The target is a PepSY domain-containing protein from Bacillaceae.

Target sequence: MKKTPFMYLTVFTALSLLAACNQDEGPGEMNPNPAPGTVEEDNVEQENETMNSYIRLEDAAQHFNNAFPDASLTSVTYDAQNLHYELDGIDDDSEYELVIHAETEEEINQKTEPLDAEDAGGAEREREAIEIDELIEPTDAVGTAQGEVPGALRSWELEREGNRIYYEVKIEVDQEEHEVTVDAETGEIIEIDRD

Starting minibinder: MSIKFIILTLFFIKSSYKSIKKYDRSSKAGKHIQYRLKRIKAQFLEGEITKEELKEKLKEAFKMIKDLLKKYPEVVKMLEKQLNKVLND

A model of the two together, with the target as the first chain:
């Protein structure tokens, strides 16, 4: 069940103003060096032989399913600077993380940890599980976000809140990060947050 | 419930969530607090909890955040100021 539009508009205004203050420097970046070419906004428009070579969301999700066949996916992050996918999931008893290289598909890390008792038993799984089948492609969400905030892609994250599934697209403009929230089912922009 | 209270509440929740993601090393405690914050936000926006129930839930979440981020006292202080605005509204 979707929330009323009025509540969302109120949230958008308030959330933009303070999140940017003292947290944008230093520790948020995995690698200060730029990624090789895939971060620049104009590469796609140049019509060249340079291809986006990182795997699709569904291919990354298949790696997660192979590693943790009984878990439900709960979030996916693509980091354009390091060319990493981070996939998180949950079953009734445990939470899981898989990190892979987005081009070579090499497994970089995986982690399993038990859930706290209040999250276990399927309740948190039911609230957080994401089915990707009917979602727009991440590249469509990124394209929509860049249409409103022209800049270099830094990352996108797929996550769920209630019954809504979002892409949160981080775009660098003049060395500052802006965040565009795109509805993953409709492709509509929900929020633009300028840090 | 006033628009100001709604703005202050959602601002505190978002700031808390972002702070955990930035400074937490993907710990179990950090992920648990993130899930709790998402749940509180959903209950609030859907009108499922009262203003006083919300305030109690946010105080409980902040106690967990304070312990999680104790190595970053300026972050904790910032979040506490935001929480106090909610609690005093």
């Amino acid at each position: 069940m979707k929330k009323t539009p009025f509540m969302y508009l109120t949230v958008f205004t308030a959330l933009s103003l303070l999140a940017a203050c003292n947290q944008d420097e230093g520790p948020g970046e995995m690698n200060p060096n730029p990624a090789p070419g895939t971060v620049e906004e104009d590469n796609v428009e140049q019509e060249n032989e340079t291809m986006n070579s990182y795997i699709r969301l569904e291919d990354a999700a298949q790696h997660f399913n192979n590693a943790f066949p009984d878990a439900s996916l709960t979030s996916v992050t693509y980091d354009a600077q390091n060319l990493h996918y981070e996939l998180d999931g949950i079953d009734d008893d445990s939470e899981y993380e898989l990190v892979i290289h987005a081009e070579t598909e090499e497994e970089i890390n995986q982690k399993t940890e038990p859930l706290d008792a209040e999250d276990a038993g399927g309740a948190e799984r039911e609230r957080e599980a994401i089915e990707i089948d009917e979602l727009i492609e991440p590249t469509d969400a990124v394209g929509t976000a860049q249409g409103e905030v022209p800049g270099a892609l830094r990352s996108w994250e797929l996550e769920r809140e209630g019954n809504r599934i979002y892409y949160e697209v981080k775009i660098e403009v003049d060395q500052e990060e802006h965040e565009v929230t795109v509805d993953a089912e409709t492709g509509e922009i929900i929020e633009i947050d300028r840090d | 419930m006033s628009i100001k209270f709604i703005i202050l509440t959602l601002f505190f929740i978002k700031s808390s969530y972002k702070s955990i993601k930035k400074y937490d090393r993907s710990s179990k405690a950090g992920k648990h607090i993130q899930y709790r914050l998402k749940r509180i936000k959903a209950q609030f926006l859907e009108g499922e909890i009262t203003k006083e129930e919300l305030k109690e839930k946010l105080k409980e979440a902040f106690k967990m955040i304070k312990d999680l981020l104790k190595k970053y006292p300026e972050v904790v202080k910032m979040l506490e100021k935001q929480l106090n605005k909610v609690l005093n509204d």

All structures and binding effects here are computed predictions, so experiments might show something different.

What happens when the binder takes two replacements, F to L at position 11, which grazes target A14, and Q to E at position 43, which has no lasting contact? Computed binding holds about level, and the starting design stays. The binder shifts, but neither new side chain finds a partner.

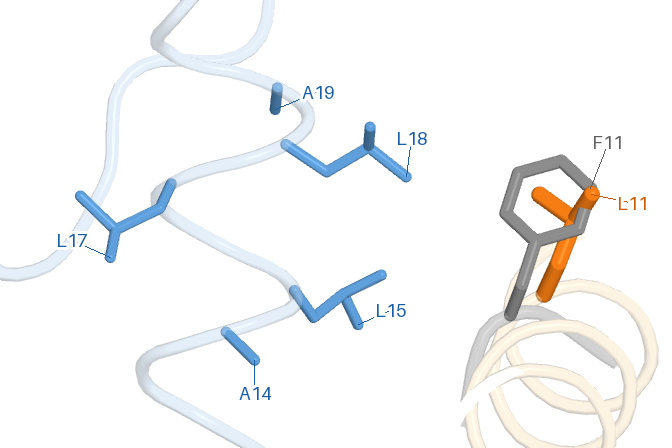
F to L at position 11, with the old side chain gray, the new one orange and target residues, including A14 and L15, blue. In every panel, a dashed line is a polar contact in that particular model; the discussion ignores those that don't recur across predictions.

How does F to K at position 11, beside target A14, fare? Computed binding goes up, and this candidate becomes the best design so far. The binder repositions, but its K11 makes no steady contact, leaving the gain unexplained.

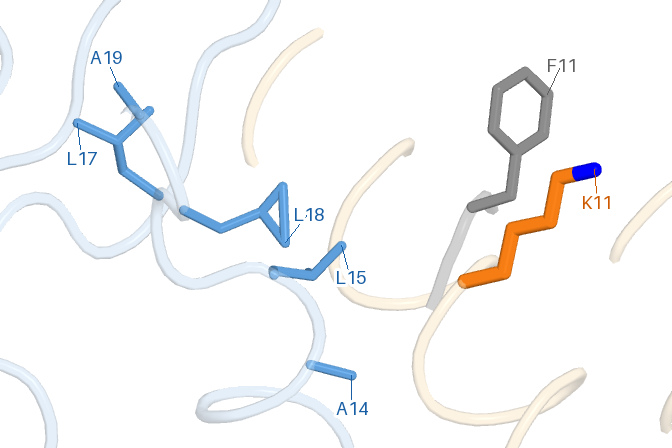
F to K at position 11, near target A14, L15 and L18.

In the first helix, binder K14 forms a salt bridge with target E191, and binder K21 with target E157, E159 and E168. What follows from K to R at position 14 with K to H at position 21? Computed binding goes down sharply, and the pair is dropped. No reliable bound arrangement emerges. Histidine, short and mostly neutral, probably suits that acidic cluster poorly, though either replacement could be responsible.

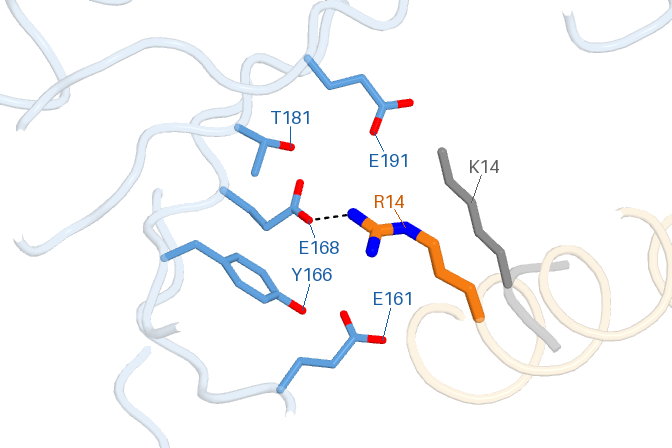
K to R at position 14, near target E168 and E191.

In the second helix, binder K31 pairs with target D88, while binder Y35 rests against target I90, D119, E124 and E128. How about K to M at position 31 with Y to R at position 35? Computed binding goes down, so neither is kept. The arginine bridges to target E95 and E124, but the methionine only leans on E95. Losing the charge pair with D88 may outweigh the new ones.

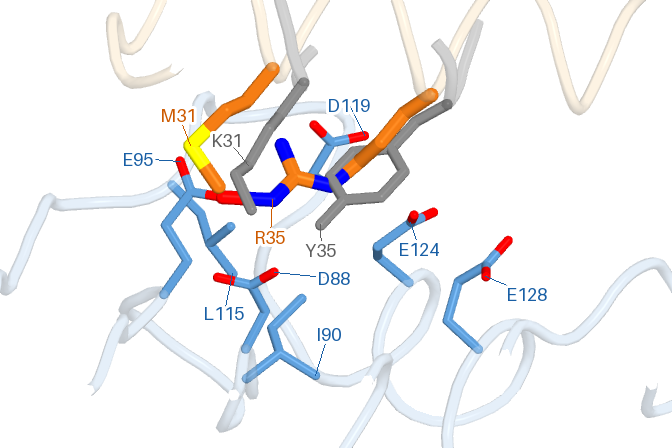
K to M at position 31 and Y to R at position 35, near target D88, E95 and E124.

What if K to M at position 31, the partner of target D88, comes with I to K at position 3, which has no steady contact? This candidate is set aside, with computed binding far down. It cannot be placed reliably, so no contacts explain the fall.

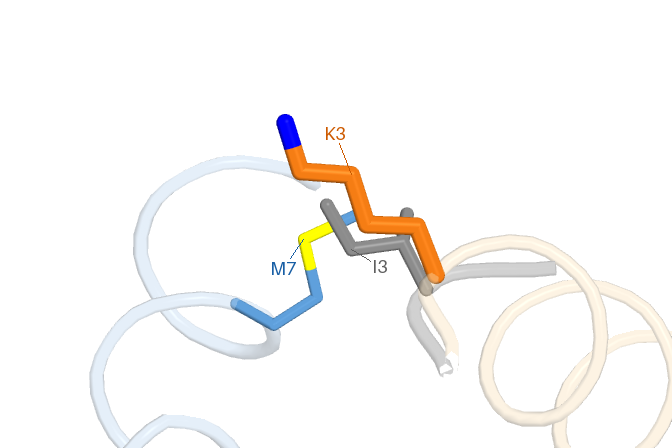
I to K at position 3, overlaid on the earlier design's pose near target M7.

Binder K28 bonds to target D116 and the backbone of P114. What comes of K to L at position 28 with K to R at position 14, opposite target E191? Computed binding goes down heavily, and neither stays. The arginine reaches target L15, E191 and D193, while the leucine rests on target E113. Lost polar contacts at binder positions 28 and 32 may be the cost, though the arginine remains a suspect.

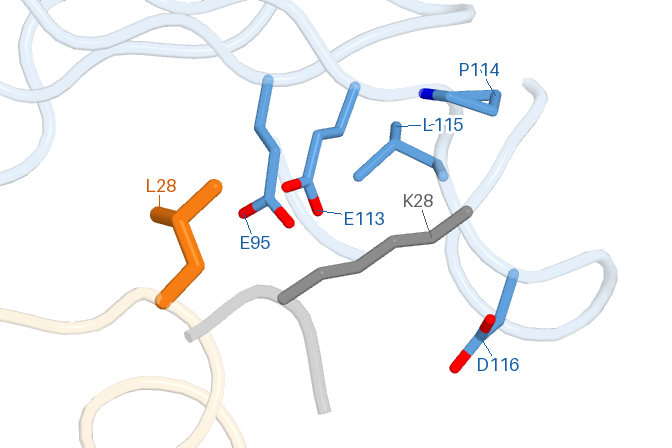
K to L at position 28, near target E113, P114 and D116.

Binder E46, ending the second helix, just brushes target K2. What does E to P at position 46 do? It sends computed binding far down and is rejected. The binder shifts, and the proline holds no contact. Proline lacks the backbone hydrogen that helices use for bonding, so it may distort this one.

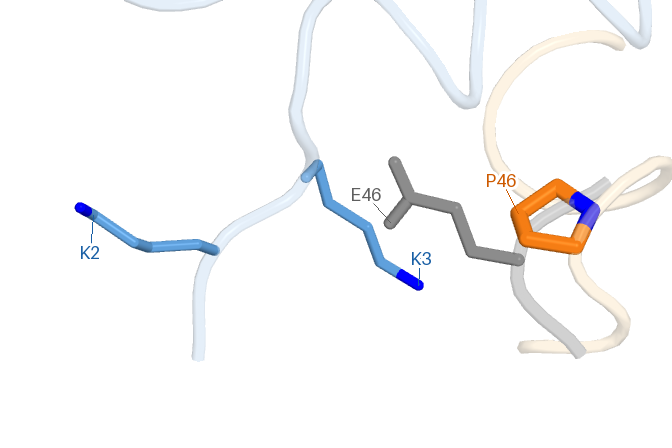
E to P at position 46, near target K2 and K3.

What about K to R at position 31, facing target D88, alongside F to H at position 44, which has no stable partner? Computed binding goes down steeply, and both are discarded. The binder's placement becomes uncertain, and the cause could lie with either replacement.

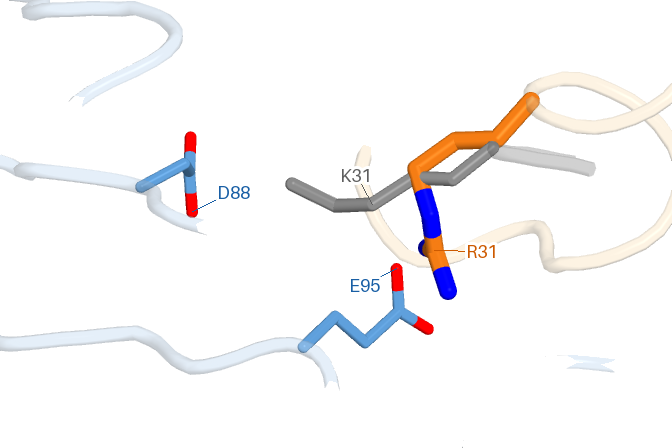
K to R at position 31, overlaid on the earlier design's pose near target D88 and E95.

Binder Y35 still lies against target I90, D119, E124 and E128, while binder L68, in the third helix, has no lasting contact. How does Y to R at position 35 fare with L to A at position 68? Computed binding goes up, and both enter the best design so far. The arginine bridges to target E95 and D119, and binder K31 and K38 gain bridges to target E97 and E159, respectively. Positive charge plausibly suits this acidic patch, although the alanine's share is unknown.

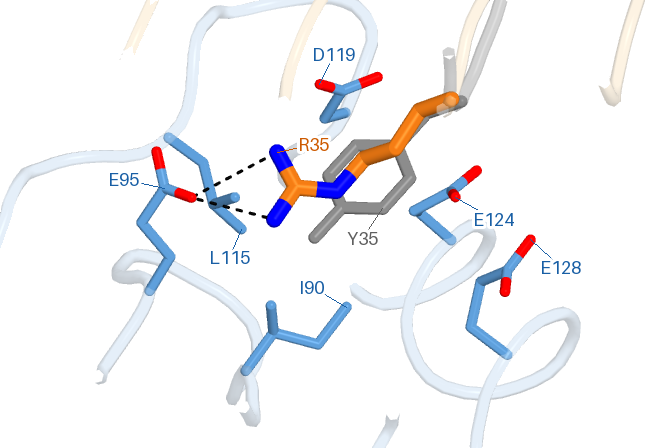
Y to R at position 35, near target E95, D119 and E124.

Binder R39 pairs with target E118, D119 and E124 but sits near the target's positive R127. What results from R to E at position 39 with R to K at position 35, the partner of target E95 and D119? Computed binding goes far down, and both arginines stay. The lysine bridges to target E95 and E124, and the glutamate to R127, probably a poor trade for the surrounding acids.

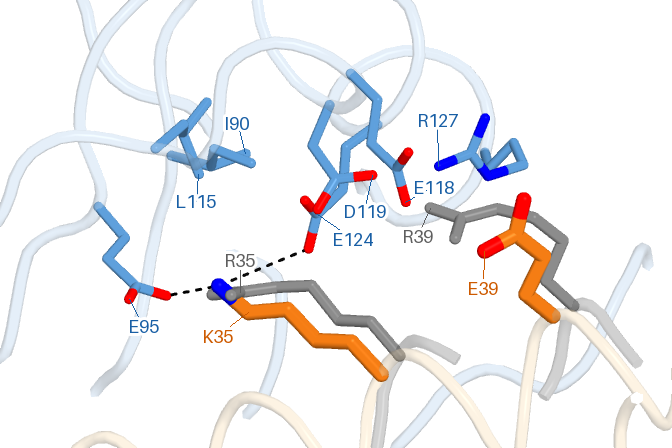
R to K at position 35 and R to E at position 39, near target E95, E124 and R127.

Neither binder Q34 nor binder K85 touches the target steadily. Do Q to R at position 34 and K to E at position 85 matter? Computed binding goes up, and both are carried forward. The arginine forms a salt bridge with target E159, while the glutamate, in the fourth helix, finds no partner. That bridge may contribute, but neither replacement is tested alone.

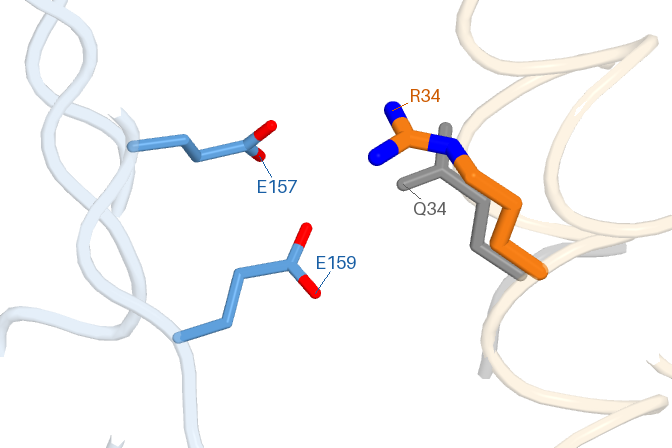
Q to R at position 34, near target E157 and E159.

Binder H32 nestles against and hydrogen-bonds to target D116 and E118, and binder R36 pairs with that same E118. How about H to K at position 32 with R to Y at position 36? Down goes computed binding, and the candidate is dropped. The lysine bridges to both acids, but the tyrosine holds nothing. Losing the histidine's fit or the arginine's charge could explain it.

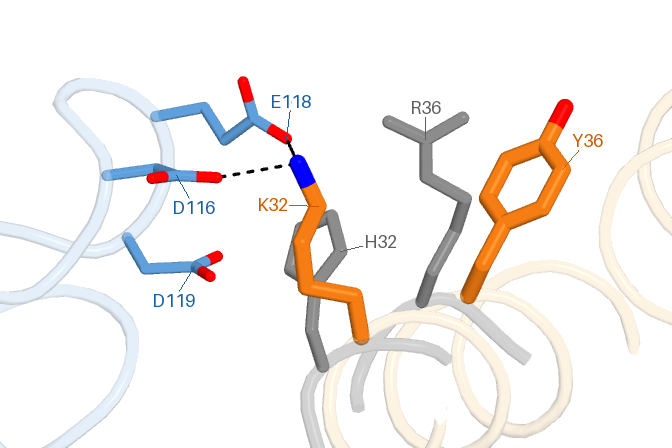
H to K at position 32 and R to Y at position 36, near target D116 and E118.

Binder R34 and K41 pair with target E159 and E161, respectively. What do R to K at position 34 and K to Y at position 41 bring? They take computed binding down and are not kept. The shorter lysine loses contact, and the tyrosine lies against target V11 and E161, which apparently cannot make up for the lost salt bridges.

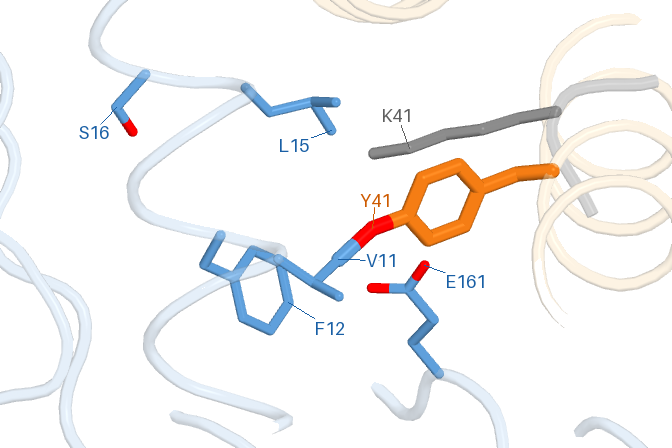
K to Y at position 41, near target V11 and E161.

Binder K28 now rests on target E113 and bonds to the backbone of P114. What does K to D at position 28 do? Computed binding goes down, so the lysine stays. The aspartate pairs with target K111, but nearby target E95 and E113 probably repel it.

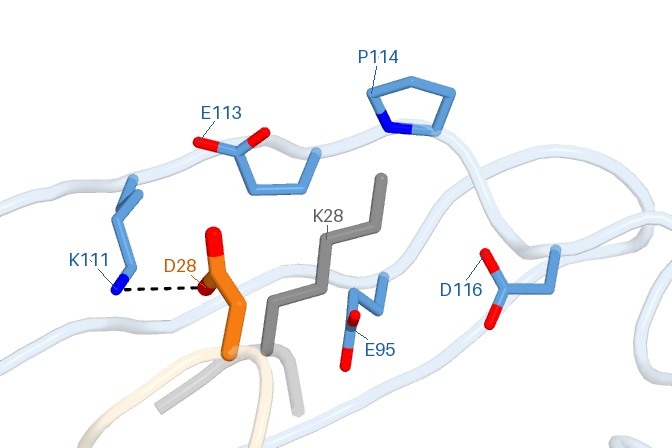
K to D at position 28, near target E95, K111 and E113.

What of S to A at position 16 with N to K at position 88, both without lasting contacts? Computed binding is essentially unchanged, and the best design so far stands. Neither new residue engages the target.

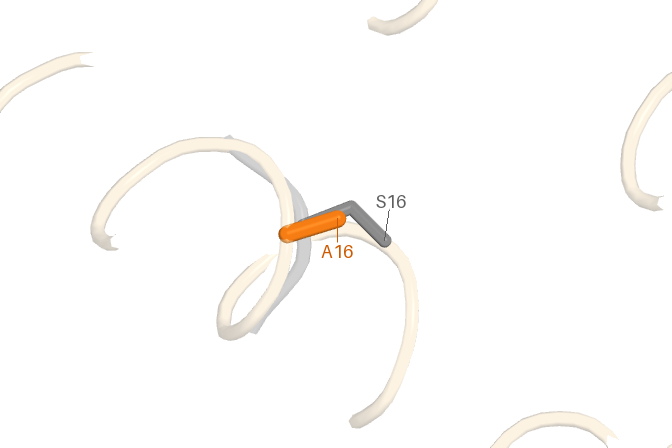
S to A at position 16, with no target residue close enough to draw.

How does E to Q at position 46, which skims target K2, turn out? Computed binding stays about level, and the replacement is not adopted. Glutamine holds no contact either, suggesting that proline's penalty comes from the backbone rather than the lost charge.

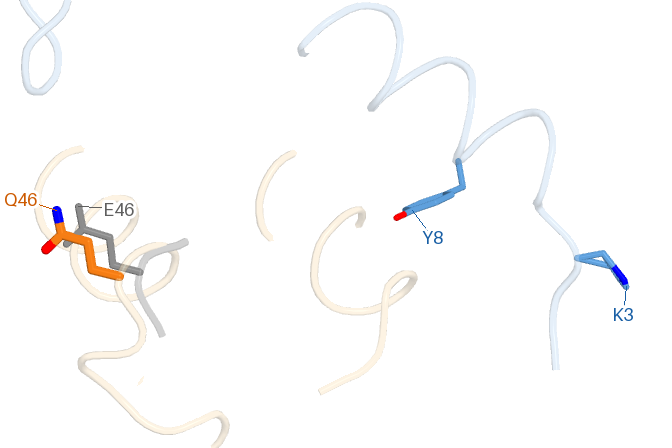
E to Q at position 46, near target K3 and Y8.

What if I to R at position 6, which has no steady partner, accompanies R to K at position 36, which pairs with target E118? Computed binding hardly moves, and neither is taken up. The new arginine stays unpaired and the lysine keeps the salt bridge, so either positive residue seems to serve at 36.

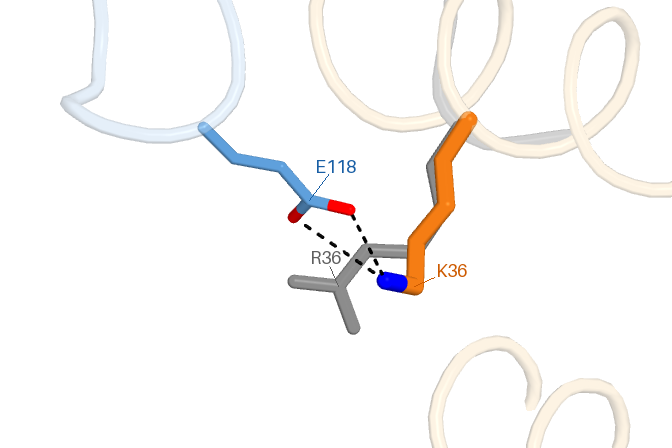
R to K at position 36, near target E118.

Binder R39 bridges to target E118, D119 and E124, and binder G47, in a loop, grazes target K2. What follows from R to Y at position 39 with G to E at position 47? Computed binding goes down, and both are left behind. The tyrosine only rests on target R127, and the glutamate finds no partner. The lost salt bridges are a likely cause.

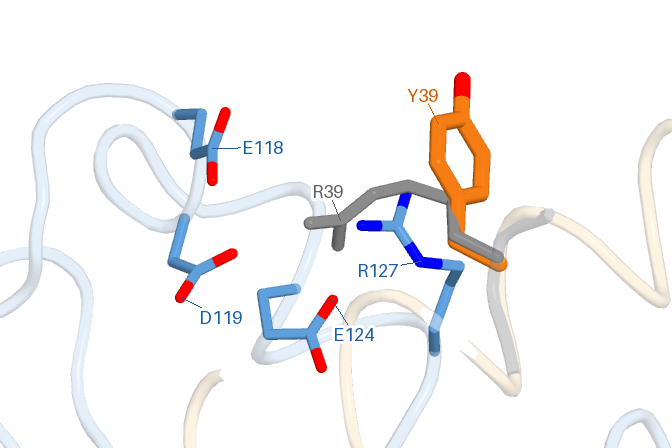
R to Y at position 39, near target E118, D119, E124 and R127.

The best design overall carries F to K at position 11, Q to R at position 34, Y to R at position 35, L to A at position 68 and K to E at position 85. Its computed binding is far up from the start, and its interface is confidently predicted.

Final sequence: MSIKFIILTLKFIKSSYKSIKKYDRSSKAGKHIRRRLKRIKAQFLEGEITKEELKEKLKEAFKMIKDALKKYPEVVKMLEKQLNEVLND

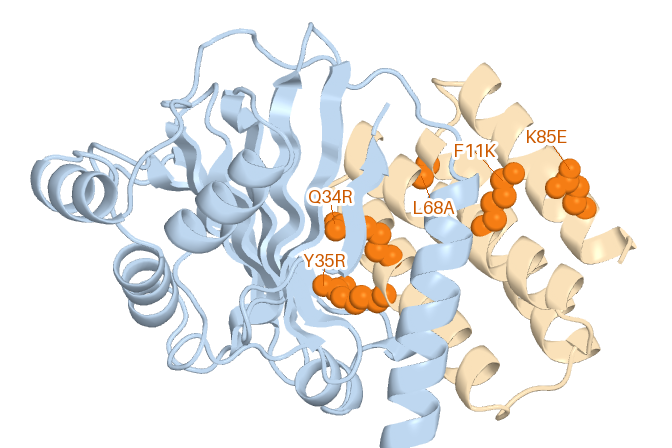
The final complex, with the target pale blue, the binder pale orange and changed side chains as orange spheres.

The predictions favor long, positive side chains facing this target's acids. On the binder's first helix, lysines at 14 and 18 meet the patch of target E179, E191 and D193, and lysine at 21 meets target E157, E159 and E168. Lysine is also favored at 11, without an evident contact. On the second helix, the predictions favor lysines at 28, 31, 38 and 41, arginines at 34, 35 and 39, either at 36, and histidine at 32 against target D116 and E118.

They disfavor proline at 46, aspartate at 28 and, judging from paired replacements, giving up positive charge at 21, 31, 36, 39 or 41. Charge alone may not suffice, since every candidate with arginine at 14 or 31 also loses computed binding, though each carries a second replacement.